Client: How does a small protein grip a mostly helical surface where exposed aromatic rings lie among acidic side chains? My target is the flagellar protein FliT from Cyanophyceae, and the binder is a 75-residue minibinder.

Target sequence: MAKLTDETLTLIFQLLRQLAEGIEDASATEWLLFERYGETERTITELDELQSARERQRISYSRLNSILLTVLEAQPVASNAMLDLLAQAIEQASANLAGSNASIREIKEVWNLSS

Starting binder: SGELKALYLDVAGMFEDLAAAGALSDRVEETARRVVKDGKKFLRKADEGDPSVTPESREQMRRRLERLQFLFRQQ

This is the structural model for those sequences.
Amino acid sequence: MAKLTDETLTLIFQLLRQLAEGIEDASATEWLLFERYGETERTITELDELQSARERQRISYSRLNSILLTVLEAQPVASNAMLDLLAQAIEQASANLAGSNASIREIKEVWNLSS
Amino acid sequence: SGELKALYLDVAGMFEDLAAAGALSDRVEETARRVVKDGKKFLRKADEGDPSVTPESREQMRRRLERLQFLFRQQ
């Protein structure tokens, strides 16, 4: 049976929302760090990490959303291979979200940023 | 590559427009001006075959210009 449960669908949309929030957080933090301290030997690594965090979360969001839609469109049911791909996308998005949020939080603390 | 030059031209143009409009704080303008100058110098070195132009330095310059492009498009 390849139809998504309500629980799984809710989890995916919650994850997509968290990724969207993380993209905004990375973007705002990158701007604030650049505006307050500029691009220097001390900030370049953090600026690069914030850029990477934004990009990783954007890619995860796009891939998860694309695979979700493909699964929902599959008739009469999604294949096991497609469901496996969705599970992998969820796991990857969750890992990228956690890593990105940790990096953003650390940078905010080190540089005393509040956005 | 030609993609880096296209990126540079886009960023340099946006910088000139924003600076002329007074839309950038002093720190952002100072930093952006330095990155634009560095980008122009990098592209000249790439055209000249300078050995300092490597895949690593090209990627570094691309990240710096992409950062400005991203930040400027939010203005």

Consultant: It has to cover those rings while accommodating charged groups that are costly to take out of water. Every structure and binding verdict here comes from computation rather than experiment.

The target's Trp31 and Phe34 sit among Glu30, Glu35 and Glu39, with Asp48 and Glu55 on a neighbouring helix. The binder meets them with its second and third helices.

Client: Does Leu71 to Phe, in helix 3, make this a weaker binder?

Consultant: No, it is predicted to be a stronger one. Leucine rests against the target's Trp31 and Phe34. Phenylalanine keeps both and reaches Glu30, probably because its broad ring covers the patch more fully. The binder's Arg67 also settles against Glu30, and its Arg63 backbone gains a hydrogen bond to the target's Gln51. Phe71 enters the parent sequence, the best design so far.

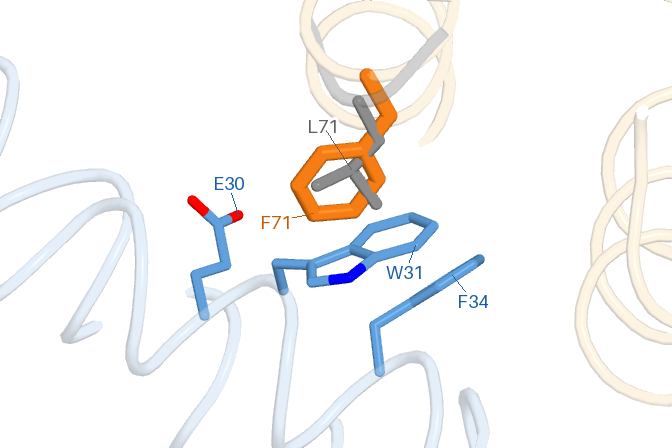
Leu71 to Phe beside target Glu30, Trp31 and Phe34, with the old side chain gray, the new one orange and target residues blue. These views use one predicted model apiece and draw its polar contacts as dashes; only those that persist from model to model count as bonds in the text.

Client: Gain, loss or no change from Glu66 to Gln, also in helix 3?

Consultant: Essentially no predicted change. Glutamine removes a negative charge near the target's Glu55 and hydrogen-bonds to its Gln51, but the binder's Arg63 loses its backbone bond to that residue. The effects may cancel, and Glu66 stays.

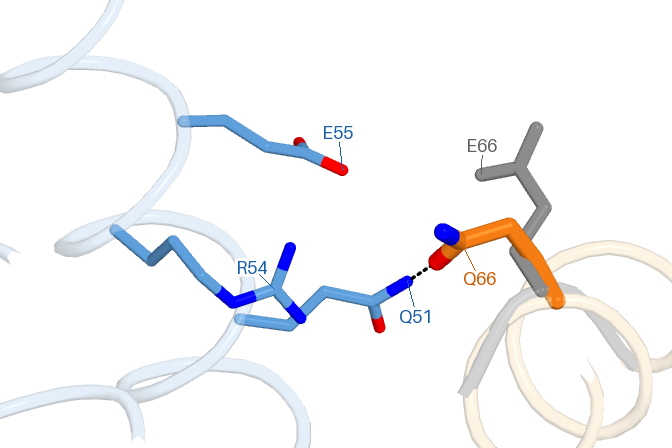
Glu66 to Gln, with target Gln51, Arg54 and Glu55.

Client: Quick question: does Arg67 to Asn, next door, improve binding?

Consultant: No, it is predicted to bind far worse. Arginine forms salt bridges with the target's Glu30, Glu39 and Asp48, and hydrogen bonds with Gln51 and the Leu47 backbone. The variant has no reliable modelled placement. Short, neutral asparagine presumably cannot span those acids, so Arg67 stays.

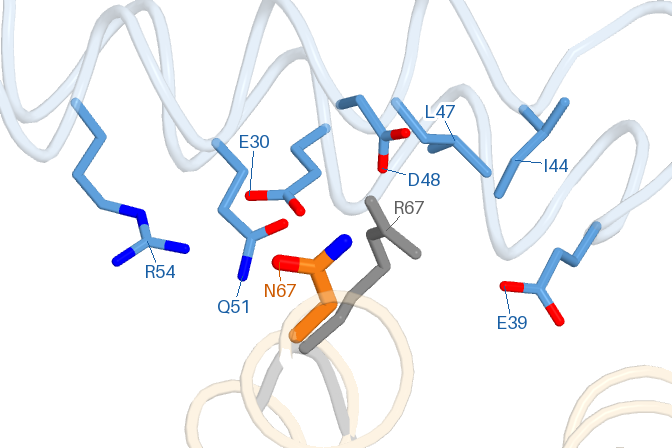
Arg67 to Asn laid onto the parent's pose, with target Glu30, Glu39, Leu47, Asp48 and Gln51.

Client: Does Phe71 to Arg weaken the binder?

Consultant: Yes, predicted binding is weaker. Arginine still touches the target's Trp31 and Phe34, and adds a bond to the Trp31 backbone and a salt bridge to Glu35. However, the binder's Val28 loses contact with Trp31, Arg67 its bridge to Glu30, and Arg63 its backbone bond to Gln51. The new polar contacts apparently cannot replace the ring, which is kept.

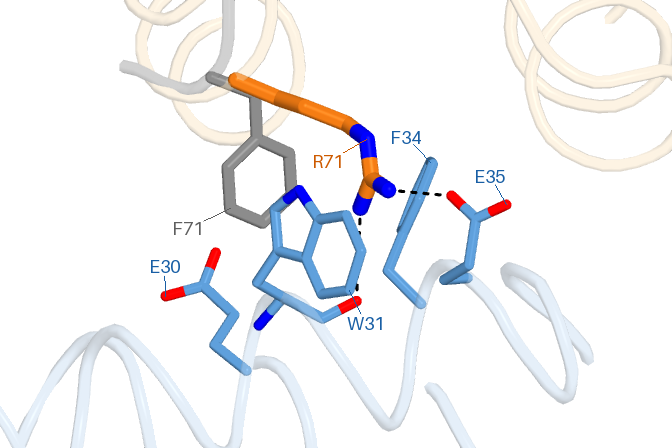
Phe71 to Arg, with target Glu30, Trp31, Phe34 and Glu35.

Client: Gain, loss or no change from Arg63 to Asp, in helix 3?

Consultant: A large predicted loss. Arg63 bonds to the target's Gln51 through its backbone, which alone does not explain why the variant cannot be placed with confidence. A negative charge near the target's Asp48 is plausibly repelled. The parent sequence stands.

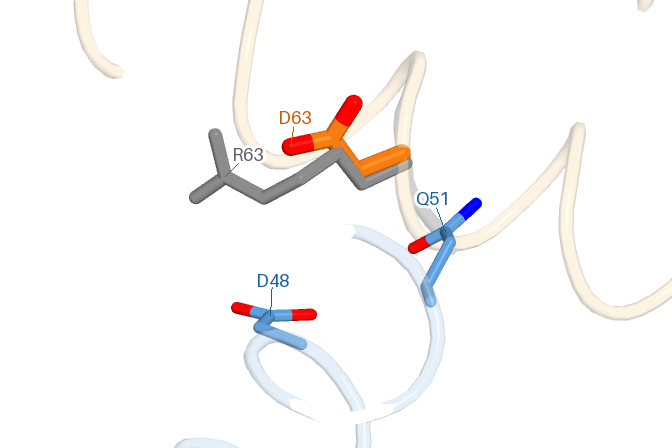
Arg63 to Asp laid onto the parent's pose, with target Asp48 and Gln51.

Client: Does Arg27 to Lys, in helix 2, make it bind better?

Consultant: No, modelled binding stays about the same. Arginine lies against the target's Arg36 and Tyr37 and bonds to the Arg36 backbone, whereas lysine only grazes Glu35, Arg36 and Gly38. Those arginine contacts seem dispensable when the positive charge remains, but the edit is not adopted.

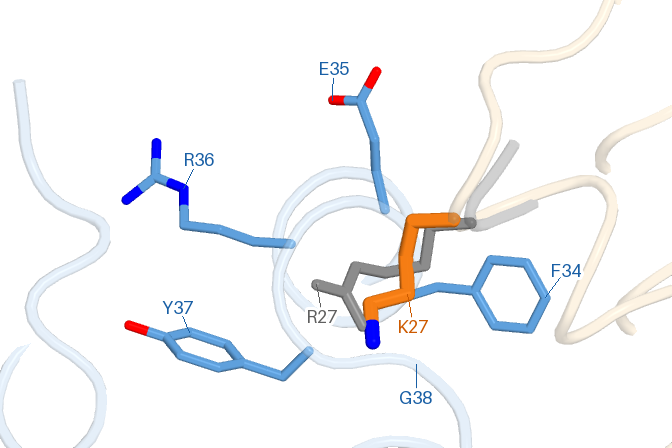
Arg27 to Lys, with target Glu35, Arg36, Tyr37 and Gly38.

Client: Is the binder weaker with Arg64 to His, in helix 3?

Consultant: Yes, it is expected to be weaker. Histidine still touches the target's Glu39 and also reaches Ile44, but a hydrogen bond replaces the salt bridge to Glu39. A mostly neutral ring is probably a poorer partner for that acid, so Arg64 remains.

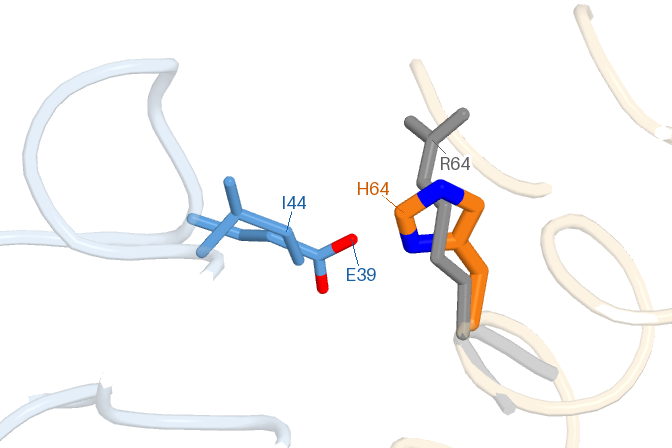
Arg64 to His, with target Glu39 and Ile44.

Client: Gain, loss or no change from Glu66 to Phe?

Consultant: No appreciable change in the prediction. The like charge near the target's Glu55 disappears again, but the ring merely brushes Gln51, Arg54 and Glu55, and the binder's Arg67 loses its bond to Gln51. Glu66 stays, and its repulsion appears to cost little.

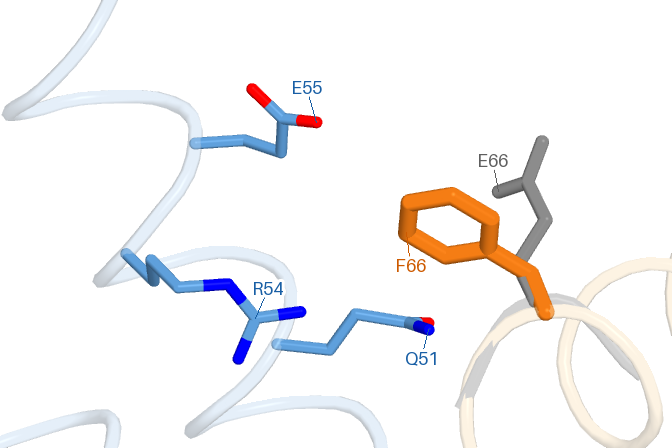
Glu66 to Phe, with target Gln51, Arg54 and Glu55.

Client: Quick question: does Thr31 to Ser, in helix 2, improve binding?

Consultant: Yes, predicted binding goes up. Threonine sits against the target's Phe34 and Glu39. Serine keeps the Phe34 contact and hydrogen-bonds to the Glu39 backbone, perhaps because losing the methyl group lets the hydroxyl approach. The binder's Arg27 also reaches the target's Gly38, although Arg67 leaves Phe34. Ser31 joins the parent sequence.

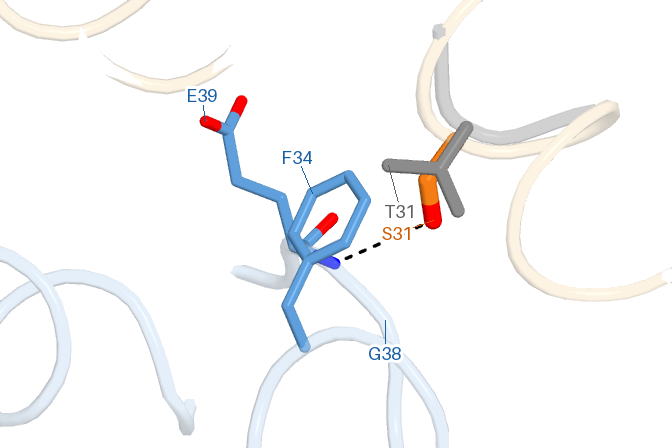
Thr31 to Ser, with target Phe34, Gly38 and Glu39.

Client: Does Arg63 to Lys make this a weaker binder?

Consultant: Yes, weaker as modelled. In the current parent sequence, Arg63 forms a salt bridge with the target's Glu55. Lysine keeps the Gln51 contacts and touches Asp48, but lacks that bridge. The binder's Glu66 gains bonds to the target's Gln51 and Arg54, while Val28 loses Trp31 and Phe71 loses Glu30. Charge alone seems insufficient here, and arginine is retained.

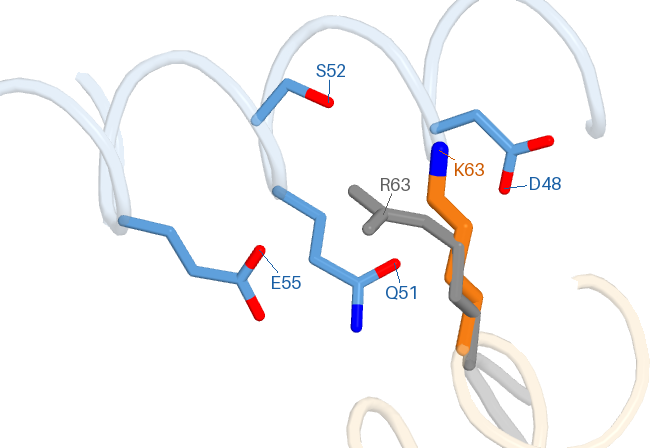
Arg63 to Lys, with target Asp48, Gln51, Ser52 and Glu55.

Client: Gain, loss or no change from Phe71 to Lys?

Consultant: A predicted loss. Lysine keeps the target's Phe34 and pairs with Glu35, but gives up Glu30 and Trp31. The binder's Arg64 picks up the target's Ile44, yet Val28 loses Trp31 and Arg67 its bridge to Glu30. Phe71 stays, and its ring may help seat those other binder residues.

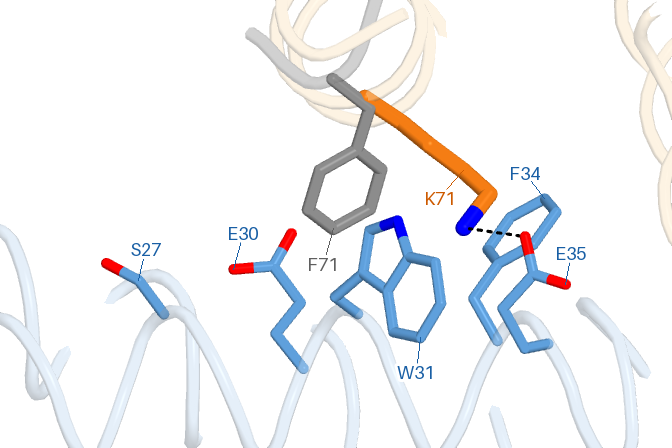
Phe71 to Lys, with target Glu30, Trp31, Phe34 and Glu35.

Client: Does Arg27 to Glu make it bind better?

Consultant: No, computed binding is far worse. Glutamate loses the bond to the target's Arg36 backbone and the contact with Tyr37, only skimming Arg36 and Gly38. The binder's Val28 and Phe71 shed contacts too, though Ser31 and Arg63 gain some. Since lysine is tolerated with similarly little contact, the likely cause is negative charge facing an acidic target. Arg27 stays.

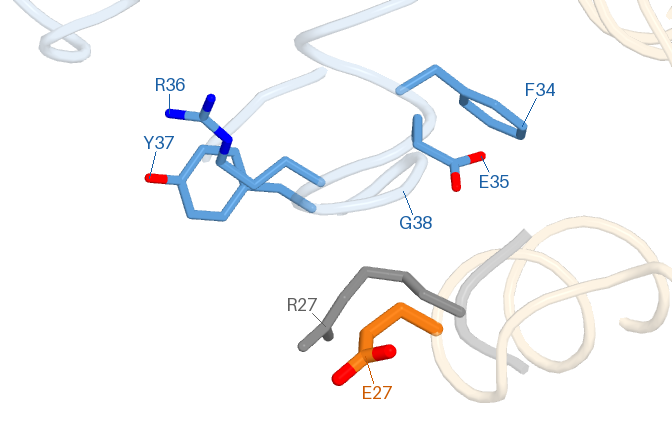
Arg27 to Glu, with target Glu35, Arg36, Tyr37 and Gly38.

Client: Does Val28 to Ile, in helix 2, weaken binding?

Consultant: Yes, the prediction is weaker. Both side chains nestle against the target's Trp31, Phe34 and Glu35, so the contacts do not explain it. The extra bulk may fit poorly, and valine is kept.

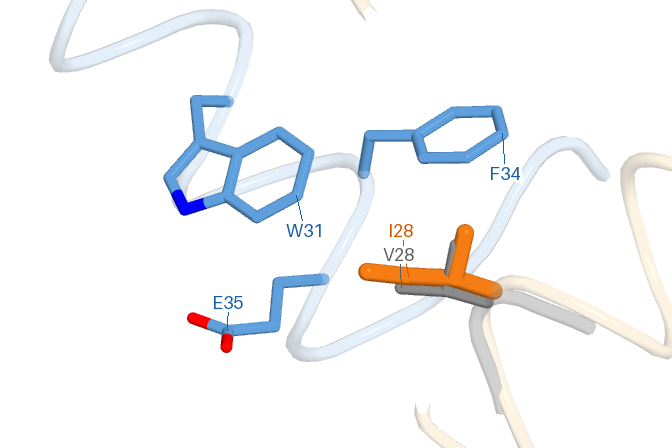
Val28 to Ile, with target Trp31, Phe34 and Glu35.

Client: Gain, loss or no change from Glu59 to Tyr, in helix 3?

Consultant: A predicted gain. Neither residue touches the target consistently. The binder's Arg63 gains a hydrogen bond to the target's Ser52 while Arg67 loses its bridge to Asp48, which offers no clear explanation. Removing a negative charge may help from a distance. Tyr59 enters the parent sequence.

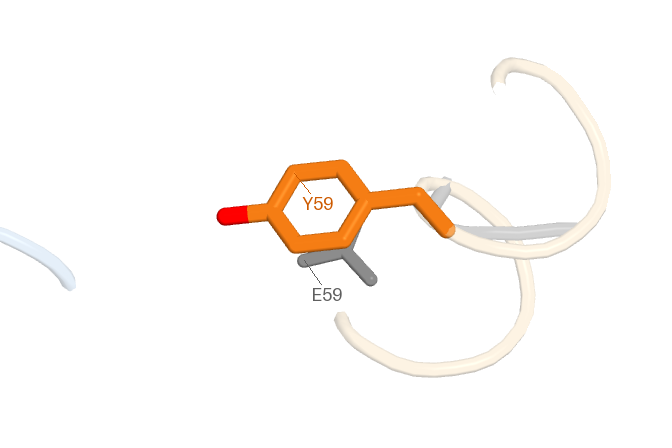
Glu59 to Tyr, with no target residue close enough to draw.

Client: Quick question: does Ser31 to Thr improve binding in this background?

Consultant: No, it is predicted to bind worse. Threonine touches the target's Phe34, Gly38 and Glu39, but the Glu39 backbone loses its hydrogen bonds from both this position and the binder's Arg34. That supports the idea that the methyl group gets in the way. Ser31 remains.

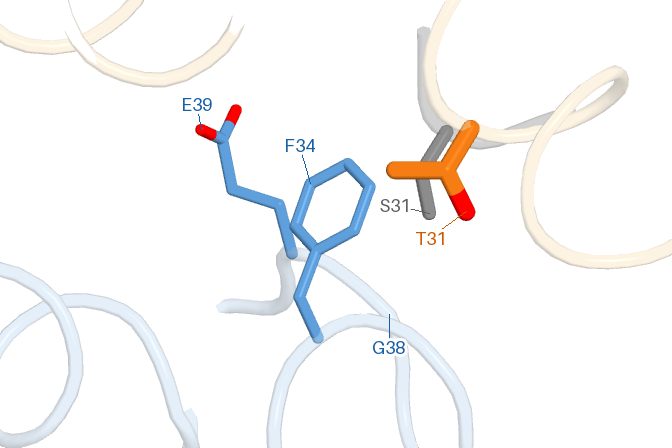
Ser31 to Thr, with target Phe34, Gly38 and Glu39.

Client: With Tyr59 present, does Phe71 to Lys make a weaker binder?

Consultant: Yes, again weaker in the prediction. Lysine keeps the target's Phe34 and bridges to Glu35 at the expense of Glu30 and Trp31. As before, the binder's Arg64 reaches Ile44, while Val28 loses Trp31 and Arg67 its bridge to Glu30. Phe71 is retained.

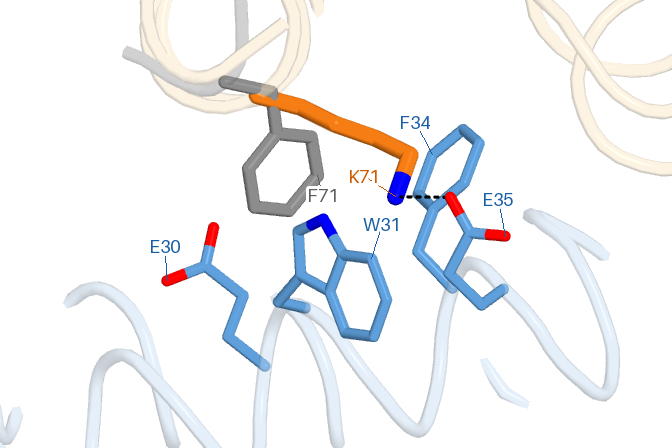
Phe71 to Lys in the Tyr59 background, with target Glu30, Trp31, Phe34 and Glu35.

Client: Which design comes out best overall?

Consultant: The one combining Thr31 to Ser, Glu59 to Tyr and Leu71 to Phe. It is predicted to bind far better than the start, and its interface is modelled with confidence.

Final sequence: SGELKALYLDVAGMFEDLAAAGALSDRVEESARRVVKDGKKFLRKADEGDPSVTPESRYQMRRRLERLQFFFRQQ

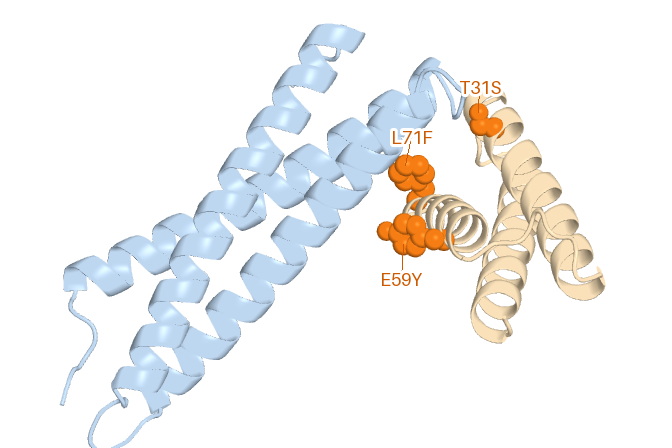
The whole final complex, with the target pale blue, the binder pale orange and the changed side chains Ser31, Tyr59 and Phe71 as orange spheres.

Client: What does this target want from a binder?

Consultant: The predictions favor a hydrophobic centre flanked by positive charge. The binder's Phe71 and Val28 cover the target's Trp31 and Phe34, with Leu68 also on Phe34 and Phe70 against the target's Ser27 and Arg54. Arginines at binder positions 63, 64 and 67 pair with the surrounding acids, and a small serine at 31 bonds to the target's Glu39 backbone. Binder position 27 accepts arginine or lysine, 66 tolerates glutamate, glutamine or phenylalanine, and 59 does better with tyrosine than glutamate.

They disfavor acids at 27 or 63 and asparagine at 67 most strongly. They also count against lysine at 63, histidine at 64, an extra methyl group at 28 or 31, and trading the ring at 71 for a positive side chain, even one that makes a new salt bridge.